Scientist: The target is the zebrafish E3 ubiquitin-protein ligase MYLIP-A: MLCHVTRPDAVVMEIEVDAKANGEDCLNKVCRKLGIIEVDYFGLQFSGSKGENLWLNLRNRISQQMDNLTPCRLRLRVKFFVEPHLILQEQTRHLFFMHVKEDLHRGHLRMCSEQAQELSALLAQAEFGDYNQNTAKYWYTELCGSEPNQTTINSIIAKHKALEGLSQASVEYQALQLVSSLEHYGVEWHWARDAEAQRLAIGVGPEGIAICRDDFSLVNRISYPIIQIATQSGKSVYLTVTKESSDSVVLLFKLISNRAASGLYRAITETHAFYRCDT

The starting binder is a nanobody: QVQLVESGGGLVQPGGSLRLSCAASGFTFSSIYMTWVRQAPGKGPEWIATITSGGSTWRDDSTKGRFTISRDNAKNTLYLQMTSLKPEDTALYYCTADTKHYTFDEISEYDYRGPGTQVTVSS

How does it sit?

Colleague: Mostly through CDR3, which runs along a target strand, pairing backbones with Gln228, Ala230 and Gln232 while laying side chains against the helix carrying Tyr265 and His272. Numbering is sequential along each chain, with no antibody scheme. All structures and outcomes here are computed predictions, unchecked by experiment.

Scientist: The binder's Ile32 and Thr99 both touch target Ser233, the threonine with a hydrogen bond. Would Ile32 to His with Thr99 to Leu be a step backward?

Colleague: No, in the prediction it's more like standing still. The variant has no reliable pose, so contacts can't explain the tie. The start remains the working design.

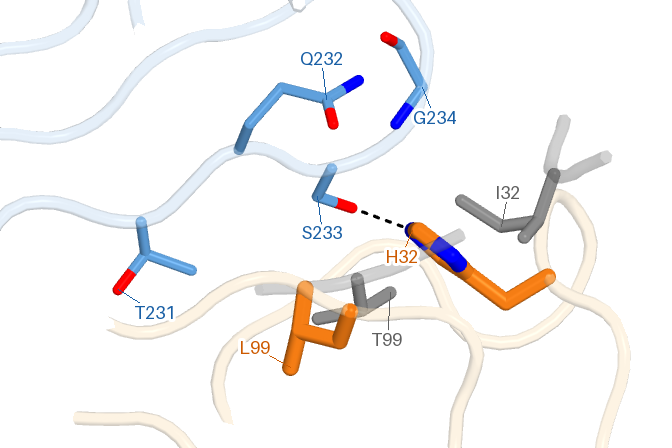
Ile32 to His and Thr99 to Leu near target Gln232 and Ser233, with old side chains gray, new ones orange and target residues blue. Dashes in these pictures mark polar contacts in a single prediction; the discussion ignores those that don't recur across predictions.

Scientist: Binder Phe104 nestles among target residues including Tyr224, Ile227, Ile229 and Ile268, while binder Ile107 leans on His272 and Arg276. Is Phe104 to Lys with Ile107 to Tyr neutral for binding?

Colleague: No, it's predicted to be detrimental, and the binder's placement becomes uncertain. Burying a charge in that greasy pocket is probably costly, though tyrosine's bulk could also be responsible.

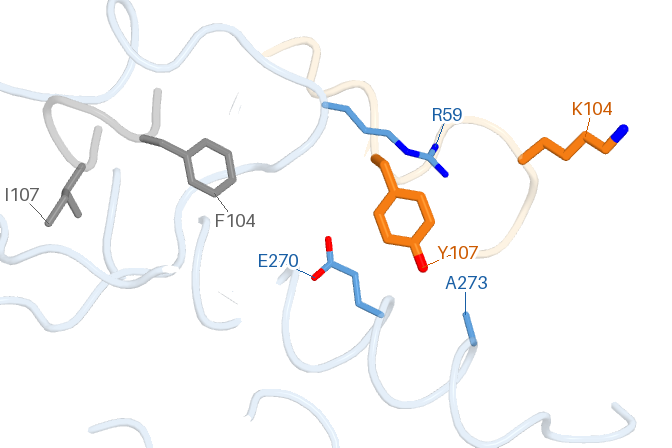
Phe104 to Lys and Ile107 to Tyr, with the old binder overlaid on the new pose and target Arg59, Glu270 and Ala273 drawn.

Scientist: Next come Ile32 to Gln, beside target Ser233, and Tyr102 to Ser, replacing a ring that lies on target Tyr265, Thr269 and His272. True or false: this variant would outperform the working design.

Colleague: False, it's expected to underperform. No dependable pose emerges. Serine is likely too small to cover the helix, but this pair doesn't separate the edits.

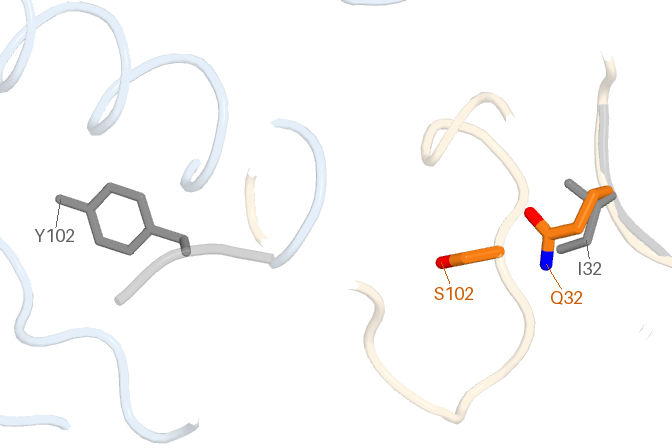
Ile32 to Gln and Tyr102 to Ser, with the old binder overlaid on the new pose and no target residue near enough to draw.

Scientist: Back to the two residues touching target Ser233. How does Ile32 to Asn with Thr99 to Ile stack up against the working design?

Colleague: Ahead of it on predicted binding, so both edits carry forward. Asn32 now hydrogen-bonds to Ser233 and Ile99 rests against it, although binder His101 loses its backbone bond to target Tyr265. Trading the polar and nonpolar roles may suit this spot, but neither edit can take the credit alone.

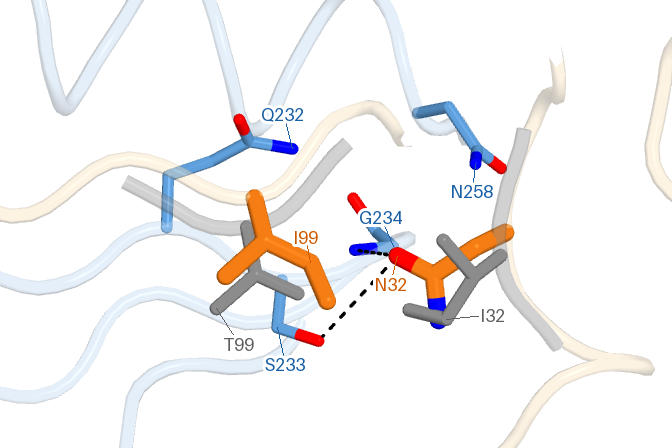
Ile32 to Asn and Thr99 to Ile beside target Gln232, Ser233, Gly234 and Asn258.

Scientist: Binder His101 lies against target Thr231 and hydrogen-bonds to it. Tell me whether His101 to Ala affects binding.

Colleague: It seems to: modelled binding weakens. Ala101 makes a backbone bond to target Tyr265, but the Thr231 contacts vanish, and binder Tyr33 leaves target Asn258. A methyl group probably offers the strand too little.

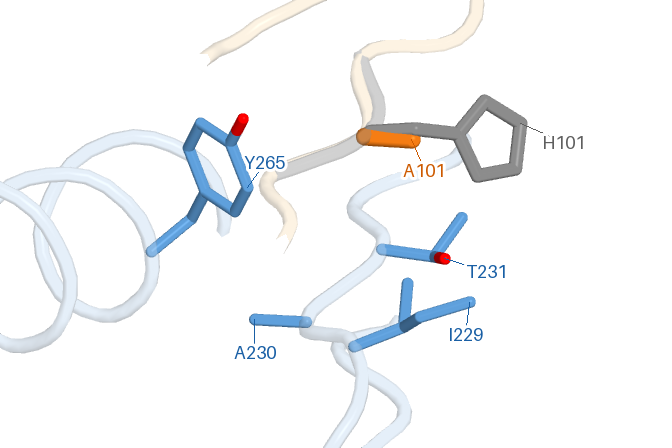
His101 to Ala beside target Ile229, Ala230, Thr231 and Tyr265.

Scientist: Besides covering the helix, binder Tyr102 hydrogen-bonds to target His272 and the backbone of Thr269. Would Tyr102 to Ala, alone, be a step backward?

Colleague: Yes, predicted binding worsens sharply, with no trustworthy pose. Alanine removes both ring and hydroxyl, which suggests this side chain anchors the loop.

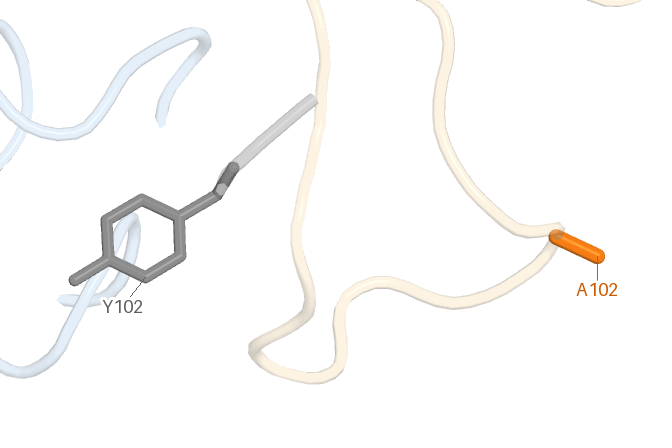
Tyr102 to Ala, with the old binder overlaid on the new pose and no target residue within drawing range.

Scientist: The working design still has His101 against target Thr231. Is His101 to Tyr a neutral change?

Colleague: Yes, neutral as computed, so histidine stays. Tyrosine lacks the hydrogen bond but presses on target Ile229 and Thr231, while binder Ile107 loses touch with target Arg276. The broader packing may offset those losses.

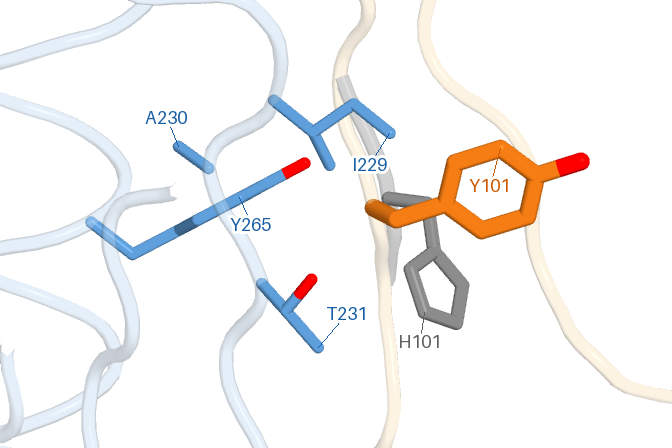
His101 to Tyr beside target Ile229, Ala230, Thr231 and Tyr265.

Scientist: True or false: His101 to Thr, at that same spot facing Thr231, would outperform the working design.

Colleague: True, by a wide predicted margin, and it becomes the working design. Thr101 keeps a hydrogen bond to Thr231 without the ring's packing. Contacts alone don't explain so large a gain. Threonine branches at its beta carbon, which favors an extended backbone, so it may steady the strand pairing while placing its hydroxyl well.

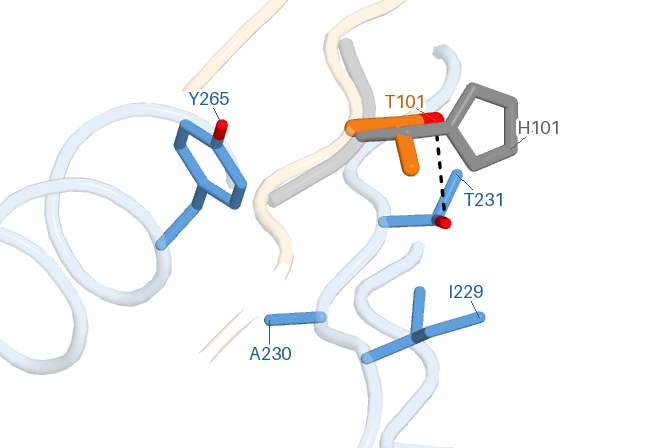
His101 to Thr beside target Ile229, Ala230, Thr231 and Tyr265.

Scientist: Binder Tyr102 still spans target Tyr265, Thr269 and His272. How does Tyr102 to Gln stack up?

Colleague: Far behind in predicted binding, and the binder can't be placed with confidence. Glutamine can hydrogen-bond, yet it fares badly as alanine does, so the broad aromatic face is probably what matters.

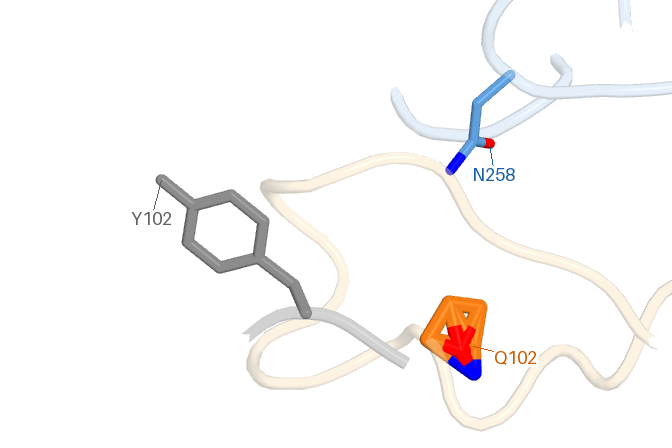
Tyr102 to Gln, with the old binder overlaid on the new pose and target Asn258 drawn.

Scientist: Binder Lys100 pairs backbones with target Gln232 and rests on Tyr265. Tell me whether Lys100 to Phe affects binding.

Colleague: It doesn't appear to in the prediction, so lysine stays. Phenylalanine keeps those contacts. Among shifts elsewhere, binder Trp58 gains contact with target Met66 and Arg259, while binder Asp98 loses bonds to Gln232 and Asn258. Gains and losses may cancel.

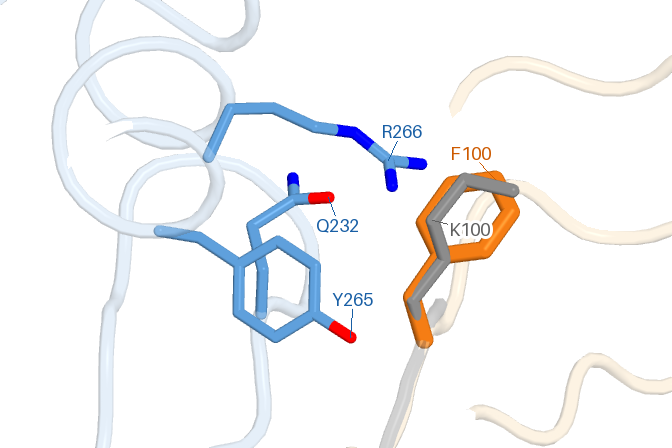
Lys100 to Phe beside target Gln232, Tyr265 and Arg266.

Scientist: Would Lys100 to Asn, by the same Gln232 and Tyr265, be a step backward?

Colleague: No, a predicted step forward, and it joins the working design. Asn100 preserves the backbone pairing and the Tyr265 contact, and adds a side-chain hydrogen bond to Gln232. That short amide plausibly reinforces the pairing, where lysine and phenylalanine make no such bond.

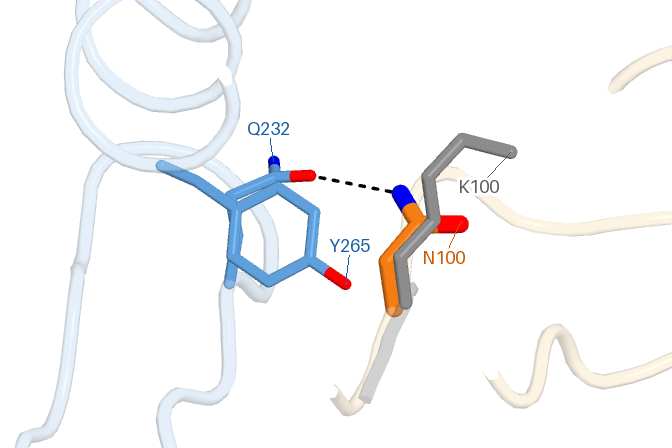
Lys100 to Asn beside target Gln232 and Tyr265.

Scientist: Binder Thr101 now bonds to target Thr231 through its side chain and to Tyr265 through its backbone. Is Thr101 to Asn neutral?

Colleague: No, it's computed to be highly detrimental, leaving no convincing pose. Polarity alone seems insufficient. Asparagine may lack both threonine's preference for strands and the packing surface of histidine or tyrosine.

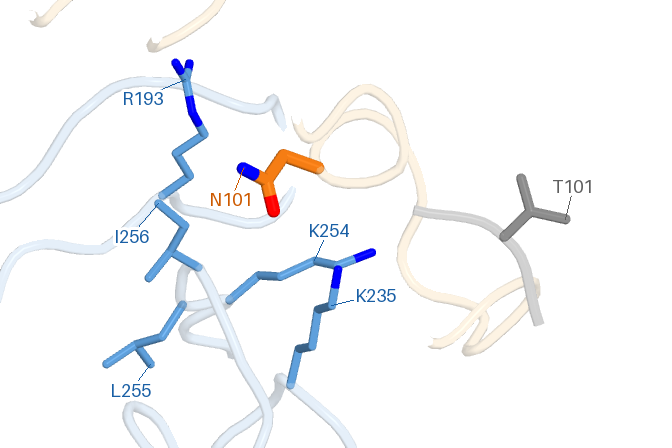
Thr101 to Asn, with the old binder overlaid on the new pose and target Arg193, Lys235, Lys254, Leu255 and Ile256 drawn.

Scientist: Binder Asp98 hydrogen-bonds to target Asn258, and its backbone to Gln232 and Gly234. True or false: Asp98 to His would outperform the working design.

Colleague: False, it's expected to underperform badly. His98 only grazes target Gln232 and Ser233. Binder Asn32 gains a bond to Gly234, but Ser31, Trp47 and Trp58 lose contacts with target Asn258, Ser63 and Gln64, respectively. The compact carboxylate probably holds this end of CDR3 in a way that seats other parts of the binder too.

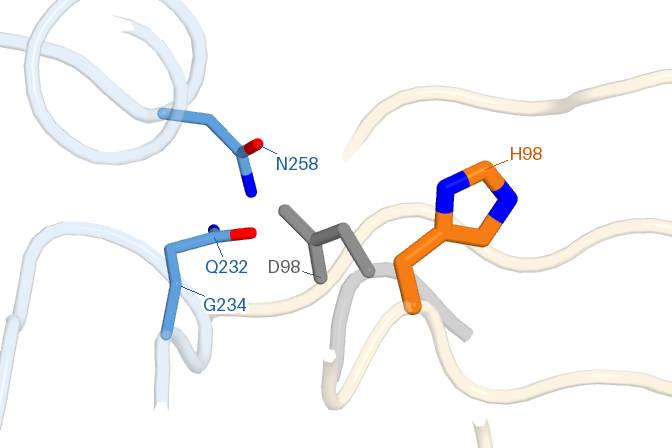
Asp98 to His beside target Gln232, Gly234 and Asn258.

Scientist: Binder Ile99 rests on target Ser233. How does Ile99 to Asn stack up against the working design?

Colleague: Far behind it as modelled, with the pose unresolved. Threonine and isoleucine, both beta-branched, appear here in well-defined complexes, whereas leucine and asparagine don't. Backbone shape may therefore matter, though the leucine variant carries another edit and ties with the start.

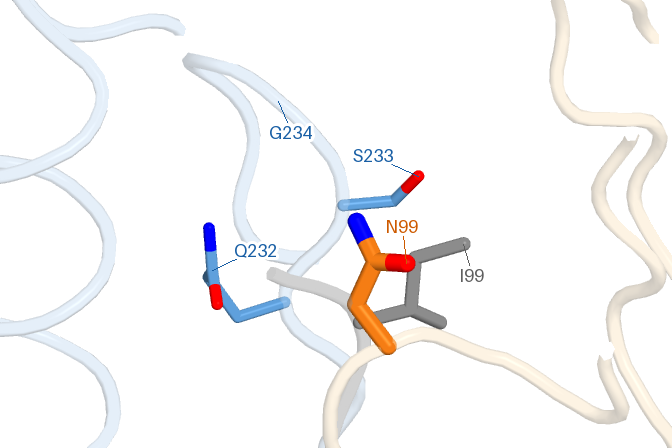
Ile99 to Asn beside target Gln232, Ser233 and Gly234.

Scientist: Which design comes out best overall?

Colleague: The one combining Ile32 to Asn, Thr99 to Ile, Lys100 to Asn and His101 to Thr. Its interface is confidently modelled, and it's predicted to bind far better than the start: QVQLVESGGGLVQPGGSLRLSCAASGFTFSSNYMTWVRQAPGKGPEWIATITSGGSTWRDDSTKGRFTISRDNAKNTLYLQMTSLKPEDTALYYCTADINTYTFDEISEYDYRGPGTQVTVSS

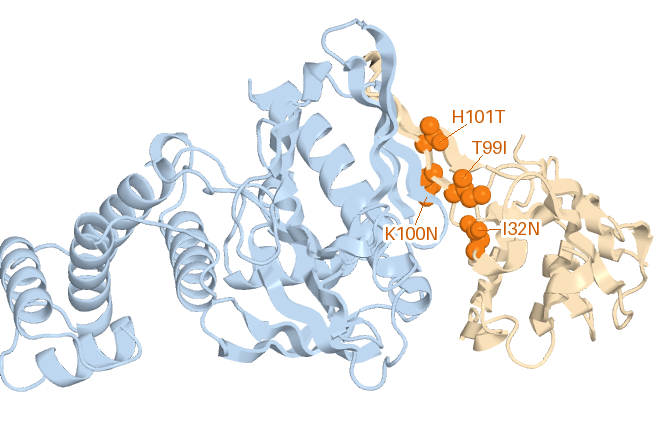
The whole final complex, with the target pale blue, the binder pale orange and side chains that differ from the start as orange spheres.

Scientist: So what does this target want from a binder?

Colleague: The predictions favor a CDR3 that pairs with the target strand and supports it with compact side chains: Asp98 toward target Asn258, Asn100 toward Gln232 and Thr101 toward Thr231. Around Ser233, they favor binder Asn32 and Ile99 together. They also favor aromatic anchors, with Tyr102 on the helix and probably Phe104 in the hydrophobic pocket, though Phe104 is only changed alongside Ile107. Rings at 100 and 101 are tolerated but trail the best small polar choices. The predictions argue against histidine at 98, asparagine at 99 or 101, lysine at 104 paired with tyrosine at 107, and giving up the ring at 102.